Client: My target is a hydrogenase maturation protease from Campylobacterales, or possibly one domain of it: MNKKQLAILSIGNILNKDEGIALYAGKYLESNYSLQPNVDIIYGGVEGMSLLNIFMEYEEVIVLDVVGMEETPGSMYQFPMSTFRGFSTDEDNDEMGVLGCLNLIEGKGNTLPKVSLLAIIPDTIEPKIGLSISILKPFEAYILMIVKTLEDKGISCEEKAEKQTLARVIESFSS

The starting design is a 76-residue minibinder: MRTVVNAELALDPEDGSLIATVDFEEEGEESIVVYPASDDETVEESIERTVRFLRRLFGEDLLLRRGEGLRIERLR

Predicted starting complex, target first:
Amino acid sequence: MNKKQLAILSIGNILNKDEGIALYAGKYLESNYSLQPNVDIIYGGVEGMSLLNIFMEYEEVIVLDVVGMEETPGSMYQFPMSTFRGFSTDEDNDEMGVLGCLNLIEGKGNTLPKVSLLAIIPDTIEPKIGLSISILKPFEAYILMIVKTLEDKGISCEEKAEKQTLARVIESFSS
Amino acid sequence: MRTVVNAELALDPEDGSLIATVDFEEEGEESIVVYPASDDETVEESIERTVRFLRRLFGEDLLLRRGEGLRIERLR
């Protein structure tokens, strides 16, 4: 069976304010850009181990996610997930995410896809819909970083004539 | 965790990001890209954030050396 070439995997939690950044970014990209050739945009919510199938179906996966570090909100980083290869924990971690899925695939002897993380630092994580005001300008920069990454891989990213605002994108998850 | 021998920092003049080329003891090089946090962030502030990021990932005994370039090396 032929593997698909590339997916964008947006993960996060829209119920926890800035923890939803990457989900909104994926939807914003889907709503406002035409990608050629086509790139699947997959929304991975809080579904940790259910992501295994995605990592087995694609040659490459670009993960969009927040990273919780004590750093200036809106800071952005791009790196291969192999950066965390061999990152050890001394205990089982029930907070398994992308890294946990990749470790399981490798442990079963399956071939790993190429995975990179396009990370952004949140400002506030709390039970609330929407994004912190401090994240609104960084959000625009995050979209441009994603577009540049896709263009560097030979994917044409053209803005659609009628664009959805971020506010409308956020509302779309509530209906 | 993979053992970092050193890293070299270079500024990308196109978008102001810093590219950290990290050299691992037995597994070759990988690049980490760090973007400015705001329009107002200076290059020096970006360097400091990048060093903090690398220290969090790879150990607090990494130090920035300034010379003909920007290199991060592990203390002995």
């Amino acid at each position: 069976m032929n593997k698909k070439q590339l997916a964008i995997l947006s993960i996060g939690n829209i119920l926890n304010k800035d923890e939803g950044i990457a989900l909104y970014a994926g939807k914003y990209l889907e709503s406002n850009y035409s990608l050629q050739p086509n790139v699947d945009i997959i929304y991975g919510g809080v579904e940790g181990m259910s992501l295994l199938n995605i990592f087995m179906e694609y040659e490459e996966v670009i993960v969009l996610d927040v990273v919780g570090m004590e750093e200036t909100p809106g800071s952005m980083y791009q790196f291969p997930m192999s950066t965390f290869r061999g990152f050890s924990t001394d205990e089982d971690n029930d907070e398994m995410g992308v890294l946990g899925c990749l470790n399981l695939i490798e442990g079963k002897g399956n071939t790993l896809p190429k995975v990179s993380l396009l990370a952004i630092i949140p400002d506030t994580i709390e039970p609330k819909i929407g994004l912190s005001i401090s994240i609104l300008k960084p959000f625009e920069a995050y979209i441009l970083m994603i577009v540049k990454t896709l263009e560097d891989k030979g994917i044409s990213c053209e803005e659609k004539a009628e664009k959805q605002t971020l506010a409308r994108v956020i509302e779309s998850f509530s209906s | 965790m993979r053992t970092v021998v050193n890293a070299e920092l270079a500024l990308d003049p196109e978008d102001g990001s810093l590219i950290a080329t990290v050299d691992f003891e037995e597994e070759g090089e990988e690049s980490i890209v760090v973007y400015p946090a705001s329009d107002d962030e200076t290059v020096e502030e970006s360097i400091e954030r990048t060093v903090r990021f690398l220290r969090r990932l790879f150990g607090e005994d990494l130090l920035l050396r300034r010379g003909e370039g920007l290199r991060i090396e592990r203390l002995r």

Where do they meet?

Consultant: The binder's third strand pairs with a target strand, forming backbone hydrogen bonds to target M76 and Q78. Its first helix lies against target M69, E70, E71, Y77 and F79. All structures and binding effects here are computed predictions, with no experimental measurements behind them.

Client: Round one is R56G. This helix arginine hydrogen-bonds to the backbone of target E70 and forms a salt bridge with target E71.

Consultant: Predicted affinity decreases, and no reliable pose emerges. Glycine cannot make those side-chain contacts and may also loosen the helix. The starting design remains the incumbent, our best so far.

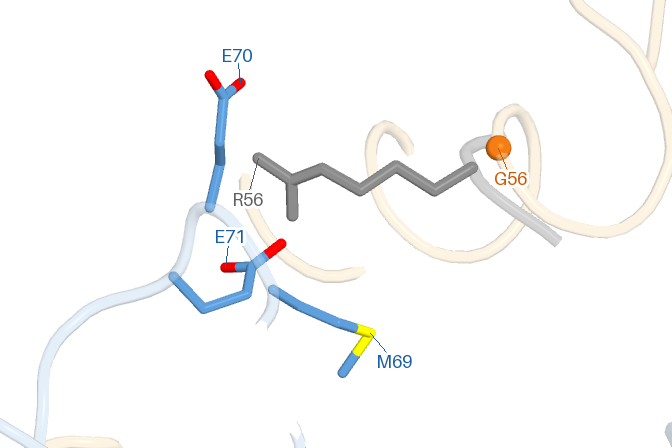
R56G near target M69, E70 and E71, with the old side chain gray, the new one orange and target residues blue. Here and below, any dashes link polar atoms that lie close in one sampled model; some don't hold up in repeat predictions, and the text doesn't count them.

Client: What about R2D/P36M, both in loops? R2 hydrogen-bonds to the backbone of target S82, while P36 grazes target M76.

Consultant: The pair is predicted to weaken binding. The binder's placement becomes uncertain, and neither replacement can be blamed individually.

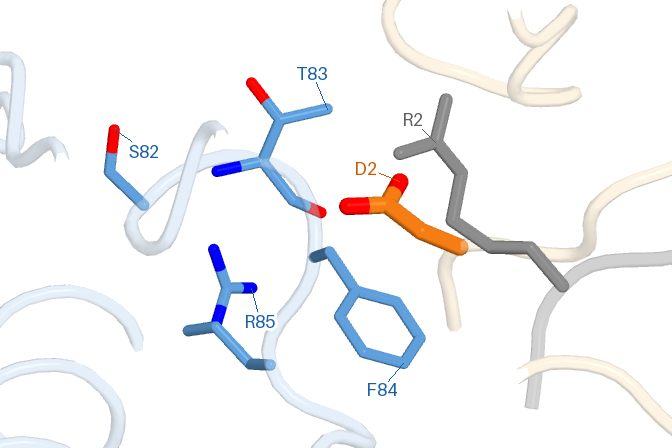
R2D beside target S82, T83, F84 and R85.

Client: Back to R56 and its bonds to target E70 and E71: how does R56L fare?

Consultant: It is predicted to impair binding, again without a dependable pose. Leucine suits a helix, so the starting design probably relies on arginine's polar contacts.

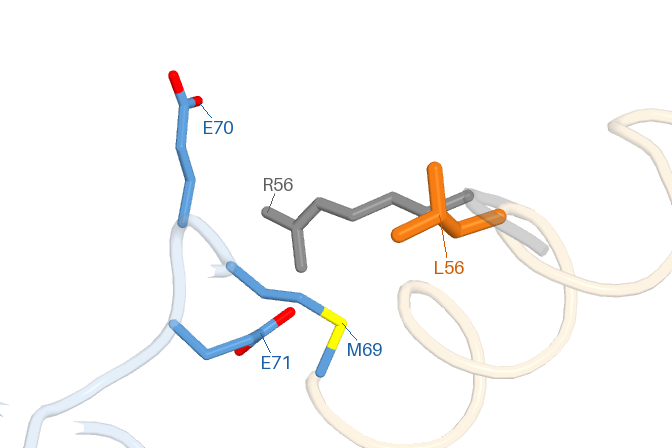
R56L near target M69, E70 and E71.

Client: D39N changes a loop aspartate that forms a salt bridge with target K137.

Consultant: That is predicted to be harmful. Losing the charge could explain it, though there is no trustworthy pose to inspect.

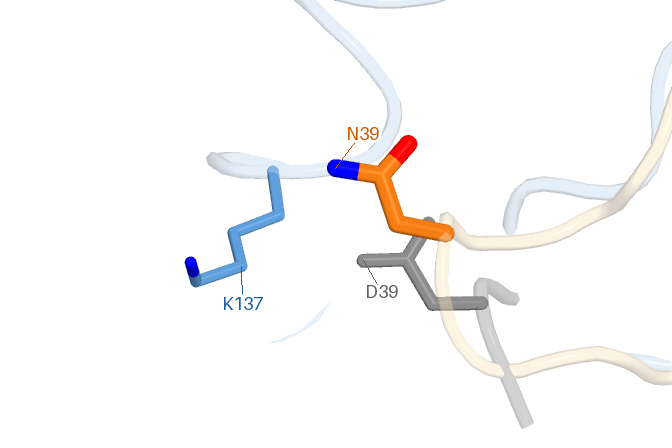
D39N with target K137.

Client: And R49K? This helix arginine rests against target E71 and hydrogen-bonds to target Y77.

Consultant: Predicted affinity increases greatly, making this the incumbent. K49 still meets target E71 and now touches and hydrogen-bonds to target S75, which may suit lysine's shorter reach. The gain comes although binder M1 leaves target F87, and binder E30 and Y35 lose hydrogen bonds to target T83 and Q78, respectively.

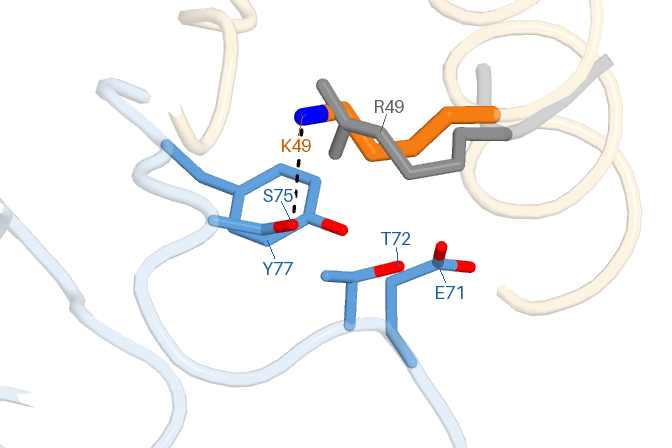
R49K among target E71, T72, S75 and Y77.

Client: Next is E30D/S31I, on the third strand. E30 contacts target P80 and hydrogen-bonds to target S82; S31 only brushes target Q78, F79 and P80.

Consultant: The modelled interface improves, and both replacements join K49 in the incumbent. D30 stays against target P80 but hydrogen-bonds to target T83, while I31 remains peripheral. The shorter acid may fit better, and isoleucine favors strands, but their contributions cannot be separated.

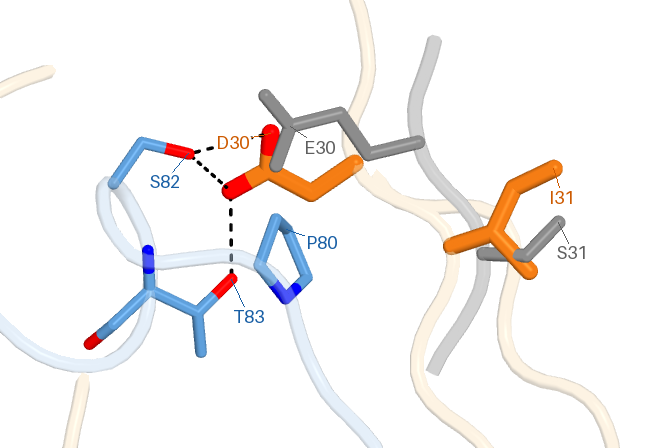
E30D/S31I near target P80, S82 and T83.

Client: What does D12N do? D12, on the first strand, has a salt bridge to target K148.

Consultant: Predicted affinity is essentially unchanged, so the incumbent stays. N12 makes no lasting target contact, suggesting that this bridge is dispensable.

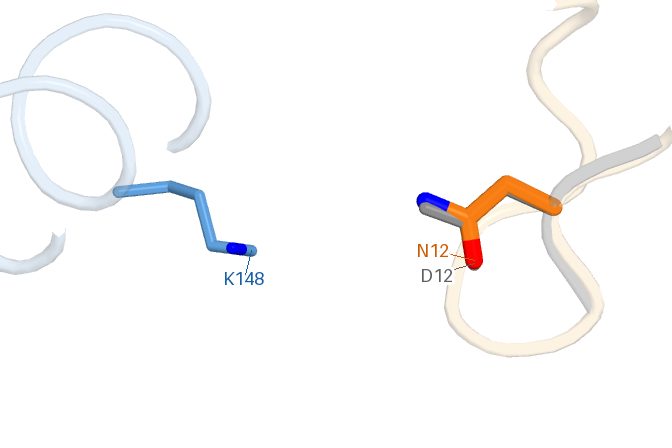
D12N with target K148.

Client: A37I replaces a loop alanine nestled against target T72 and S75.

Consultant: The modelled interface deteriorates sharply. I37 touches the same residues and binder M1 gains contact with target G86, but binder K49 loses its hydrogen bond to target S75. The extra bulk probably disturbs that corner.

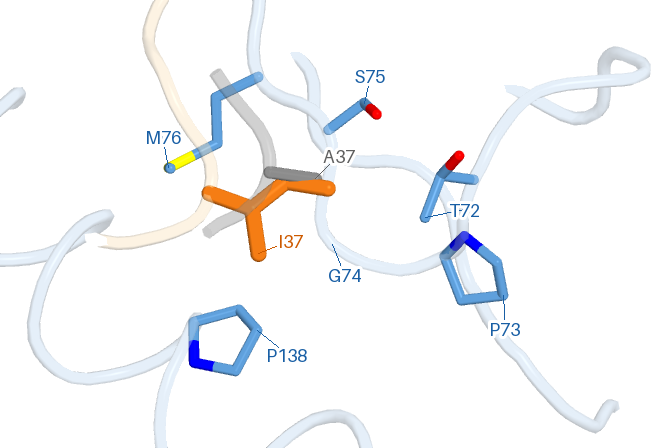
A37I beside target T72 through M76 and P138.

Client: How about E27G/R56L? Loop residue E27 has no persistent target contact, and in this incumbent R56 lies against target M69.

Consultant: Together they are predicted to be harmless, though without benefit, so neither is kept. G27 makes no stable contact, and L56 still meets target M69. Leucine may be tolerated now because this position supplies packing instead of its original polar bonds.

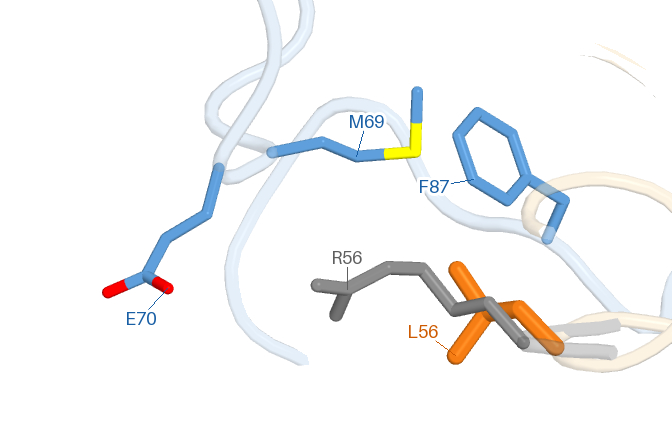
R56L near target M69, E70 and F87.

Client: And A37L, at the alanine touching target T72 and S75?

Consultant: It is predicted to weaken binding greatly. L37 contacts target T72 and G74, and binder D15 picks up target K148, but binder K49 loses both its packing and its hydrogen bond with target S75. As with isoleucine, crowding is the likely cause.

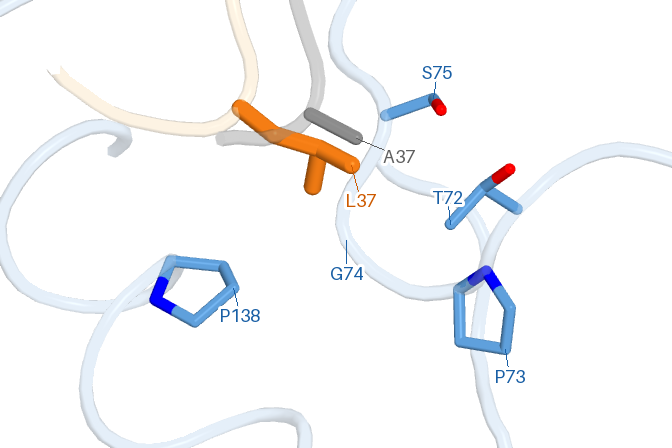
A37L beside target T72 through S75 and P138.

Client: In R2H/L57H, loop residue R2 starts out skimming target S82 and T83, and helix residue L57 lightly touches target T83 and F87.

Consultant: Predicted affinity decreases. H2 has no consistent target partner, while H57 settles against target F87. These contacts don't clearly explain the decline.

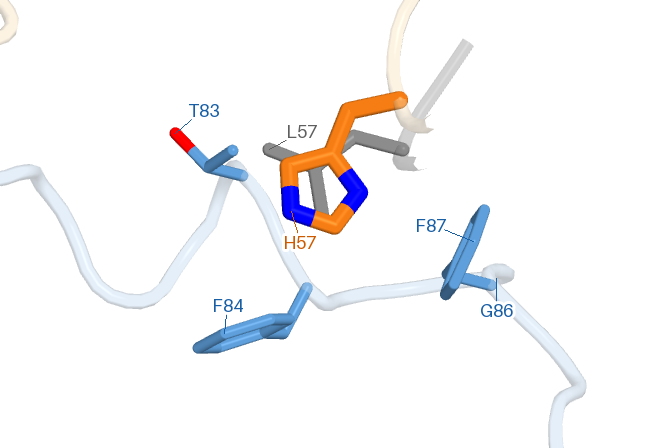
L57H near target T83, F84, G86 and F87.

Client: What happens with A37I/K49R? A37 sits against target T72 and S75; K49 touches target E71 and S75, hydrogen-bonding to the latter.

Consultant: The combination is predicted to be very harmful. I37 keeps alanine's partners and binder D15 gains contact with target K148, but R49 retains only target E71. Losing the serine bond again may matter, and each replacement is disfavored in an earlier comparison.

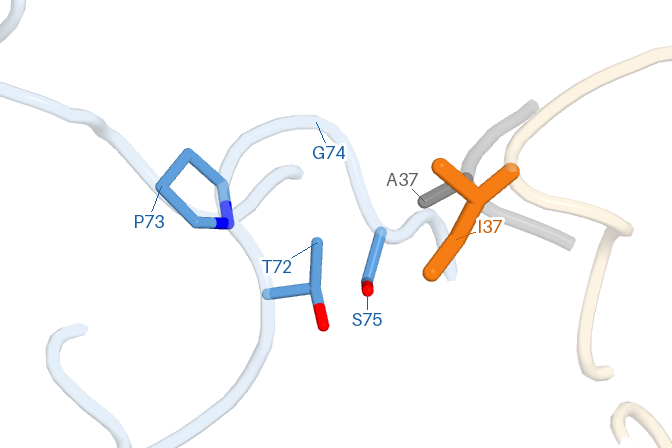
A37I with target T72, P73, G74 and S75.

Client: D30N/V33I alters the third strand. D30 touches target P80 and hydrogen-bonds to target T83, while V33 pairs backbone to backbone with target Q78.

Consultant: Predicted affinity decreases steeply, and the binder shifts. N30 only grazes target Q78 and P80, I33 meets target Y77, and binder I32 takes over the backbone bond to target Q78. Binder E29 reaches target P80, and binder I31 displaces I32 on target F79. Binder V34 loses target Y77, and Y35 its backbone bond to target M76. The strand appears to slip out of register, though either replacement could be responsible.

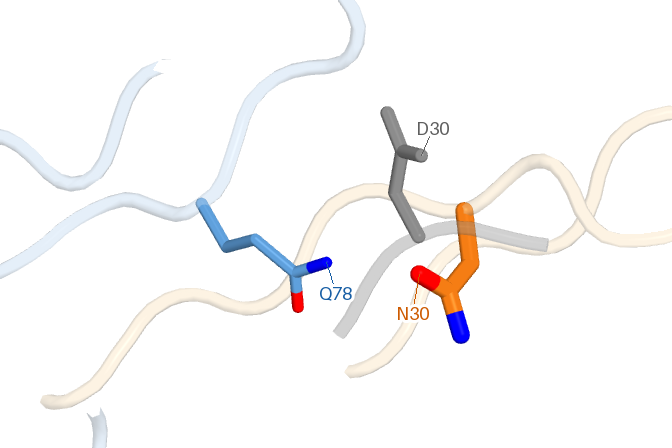
D30N near target Q78, with the old binder laid onto the new pose.

Client: What of P36Q/A37P? In that loop, P36 brushes target G74 and M76, and A37 contacts target T72 and S75.

Consultant: They are predicted to impair binding severely, leaving no credible pose. Moving the proline may distort the backbone just beyond the pairing strand.

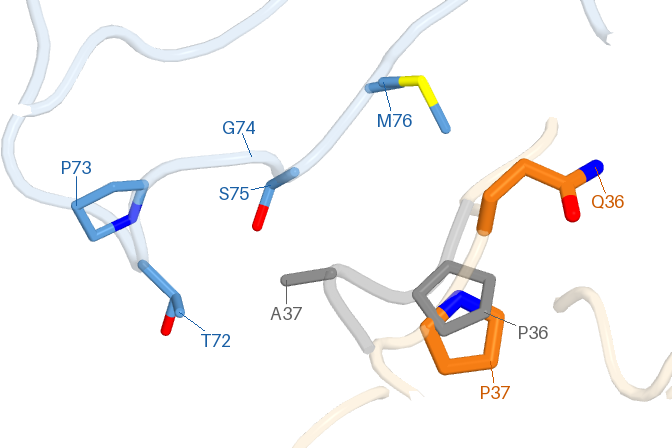
P36Q/A37P near target T72 through M76, with the variant laid onto the earlier design's pose.

Client: R52G replaces a helix arginine that forms a salt bridge with target E71.

Consultant: The modelled interface deteriorates greatly. G52 has no stable target contact, and binder R56 loses target M69. Both the missing charge and a more flexible helix could contribute.

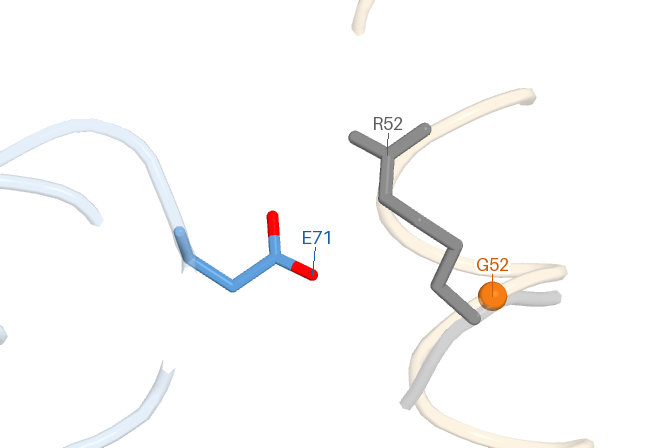
R52G with target E71.

Client: And V34Y/Y35W, on the third strand? V34 rests on target Y77; Y35 contacts target M76 and M145 and shares a backbone hydrogen bond with the former.

Consultant: Predicted affinity decreases sharply, and the binder cannot be placed with confidence. The larger rings may obstruct strand pairing, but this round doesn't isolate either one.

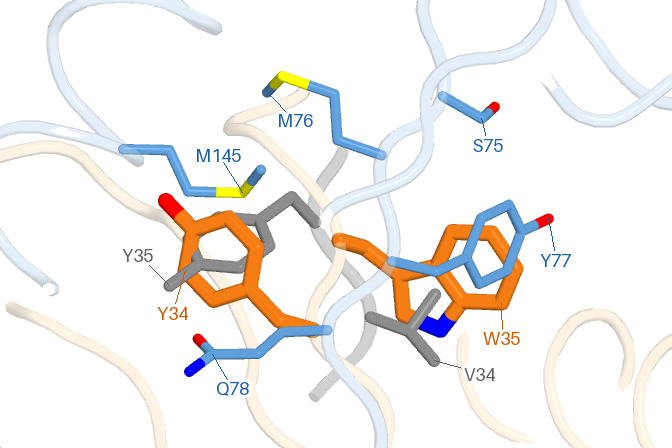
V34Y/Y35W near target S75 through Q78 and M145, with the variant laid onto the earlier design's pose.

Client: Which design comes out best overall?

Consultant: The incumbent carrying E30D/S31I/R49K, with a confidently modelled interface and far higher predicted affinity than the start: MRTVVNAELALDPEDGSLIATVDFEEEGEDIIVVYPASDDETVEESIEKTVRFLRRLFGEDLLLRRGEGLRIERLR

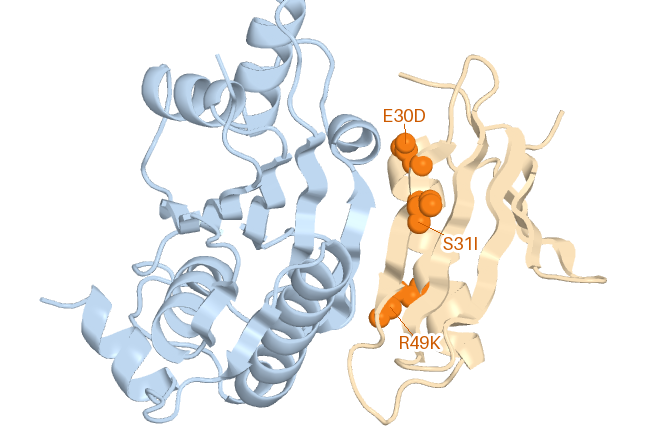
The whole final complex, with the target pale blue, the binder pale orange and the E30D/S31I/R49K side chains as orange spheres.

Client: So what does this target want from a binder?

Consultant: The predictions favor a strand held in register, with binder V33 and Y35 bonding to the backbone of target Q78 and M76. Around it, hydrophobic and aromatic binder residues I32, V34, Y35 and F53 cover target M69, M76, Y77, F79 and M145.

On the binder's helix, they favor lysine at 49 to reach target S75 and arginine at 52 to pair with target E71. Binder D30 and I31 are favored as a pair, and position 37 does best as a small alanine. Binder D12's charge appears optional, and leucine at 56 is tolerated only in the later design, alongside E27G.

They disfavor bulk at binder position 37, glycine in place of helix residues R52 or R56, and, at least in the starting design, neutralizing D39. They also argue against moving the loop proline, enlarging positions 34 and 35 together, or any replacement that pulls the strand out of register.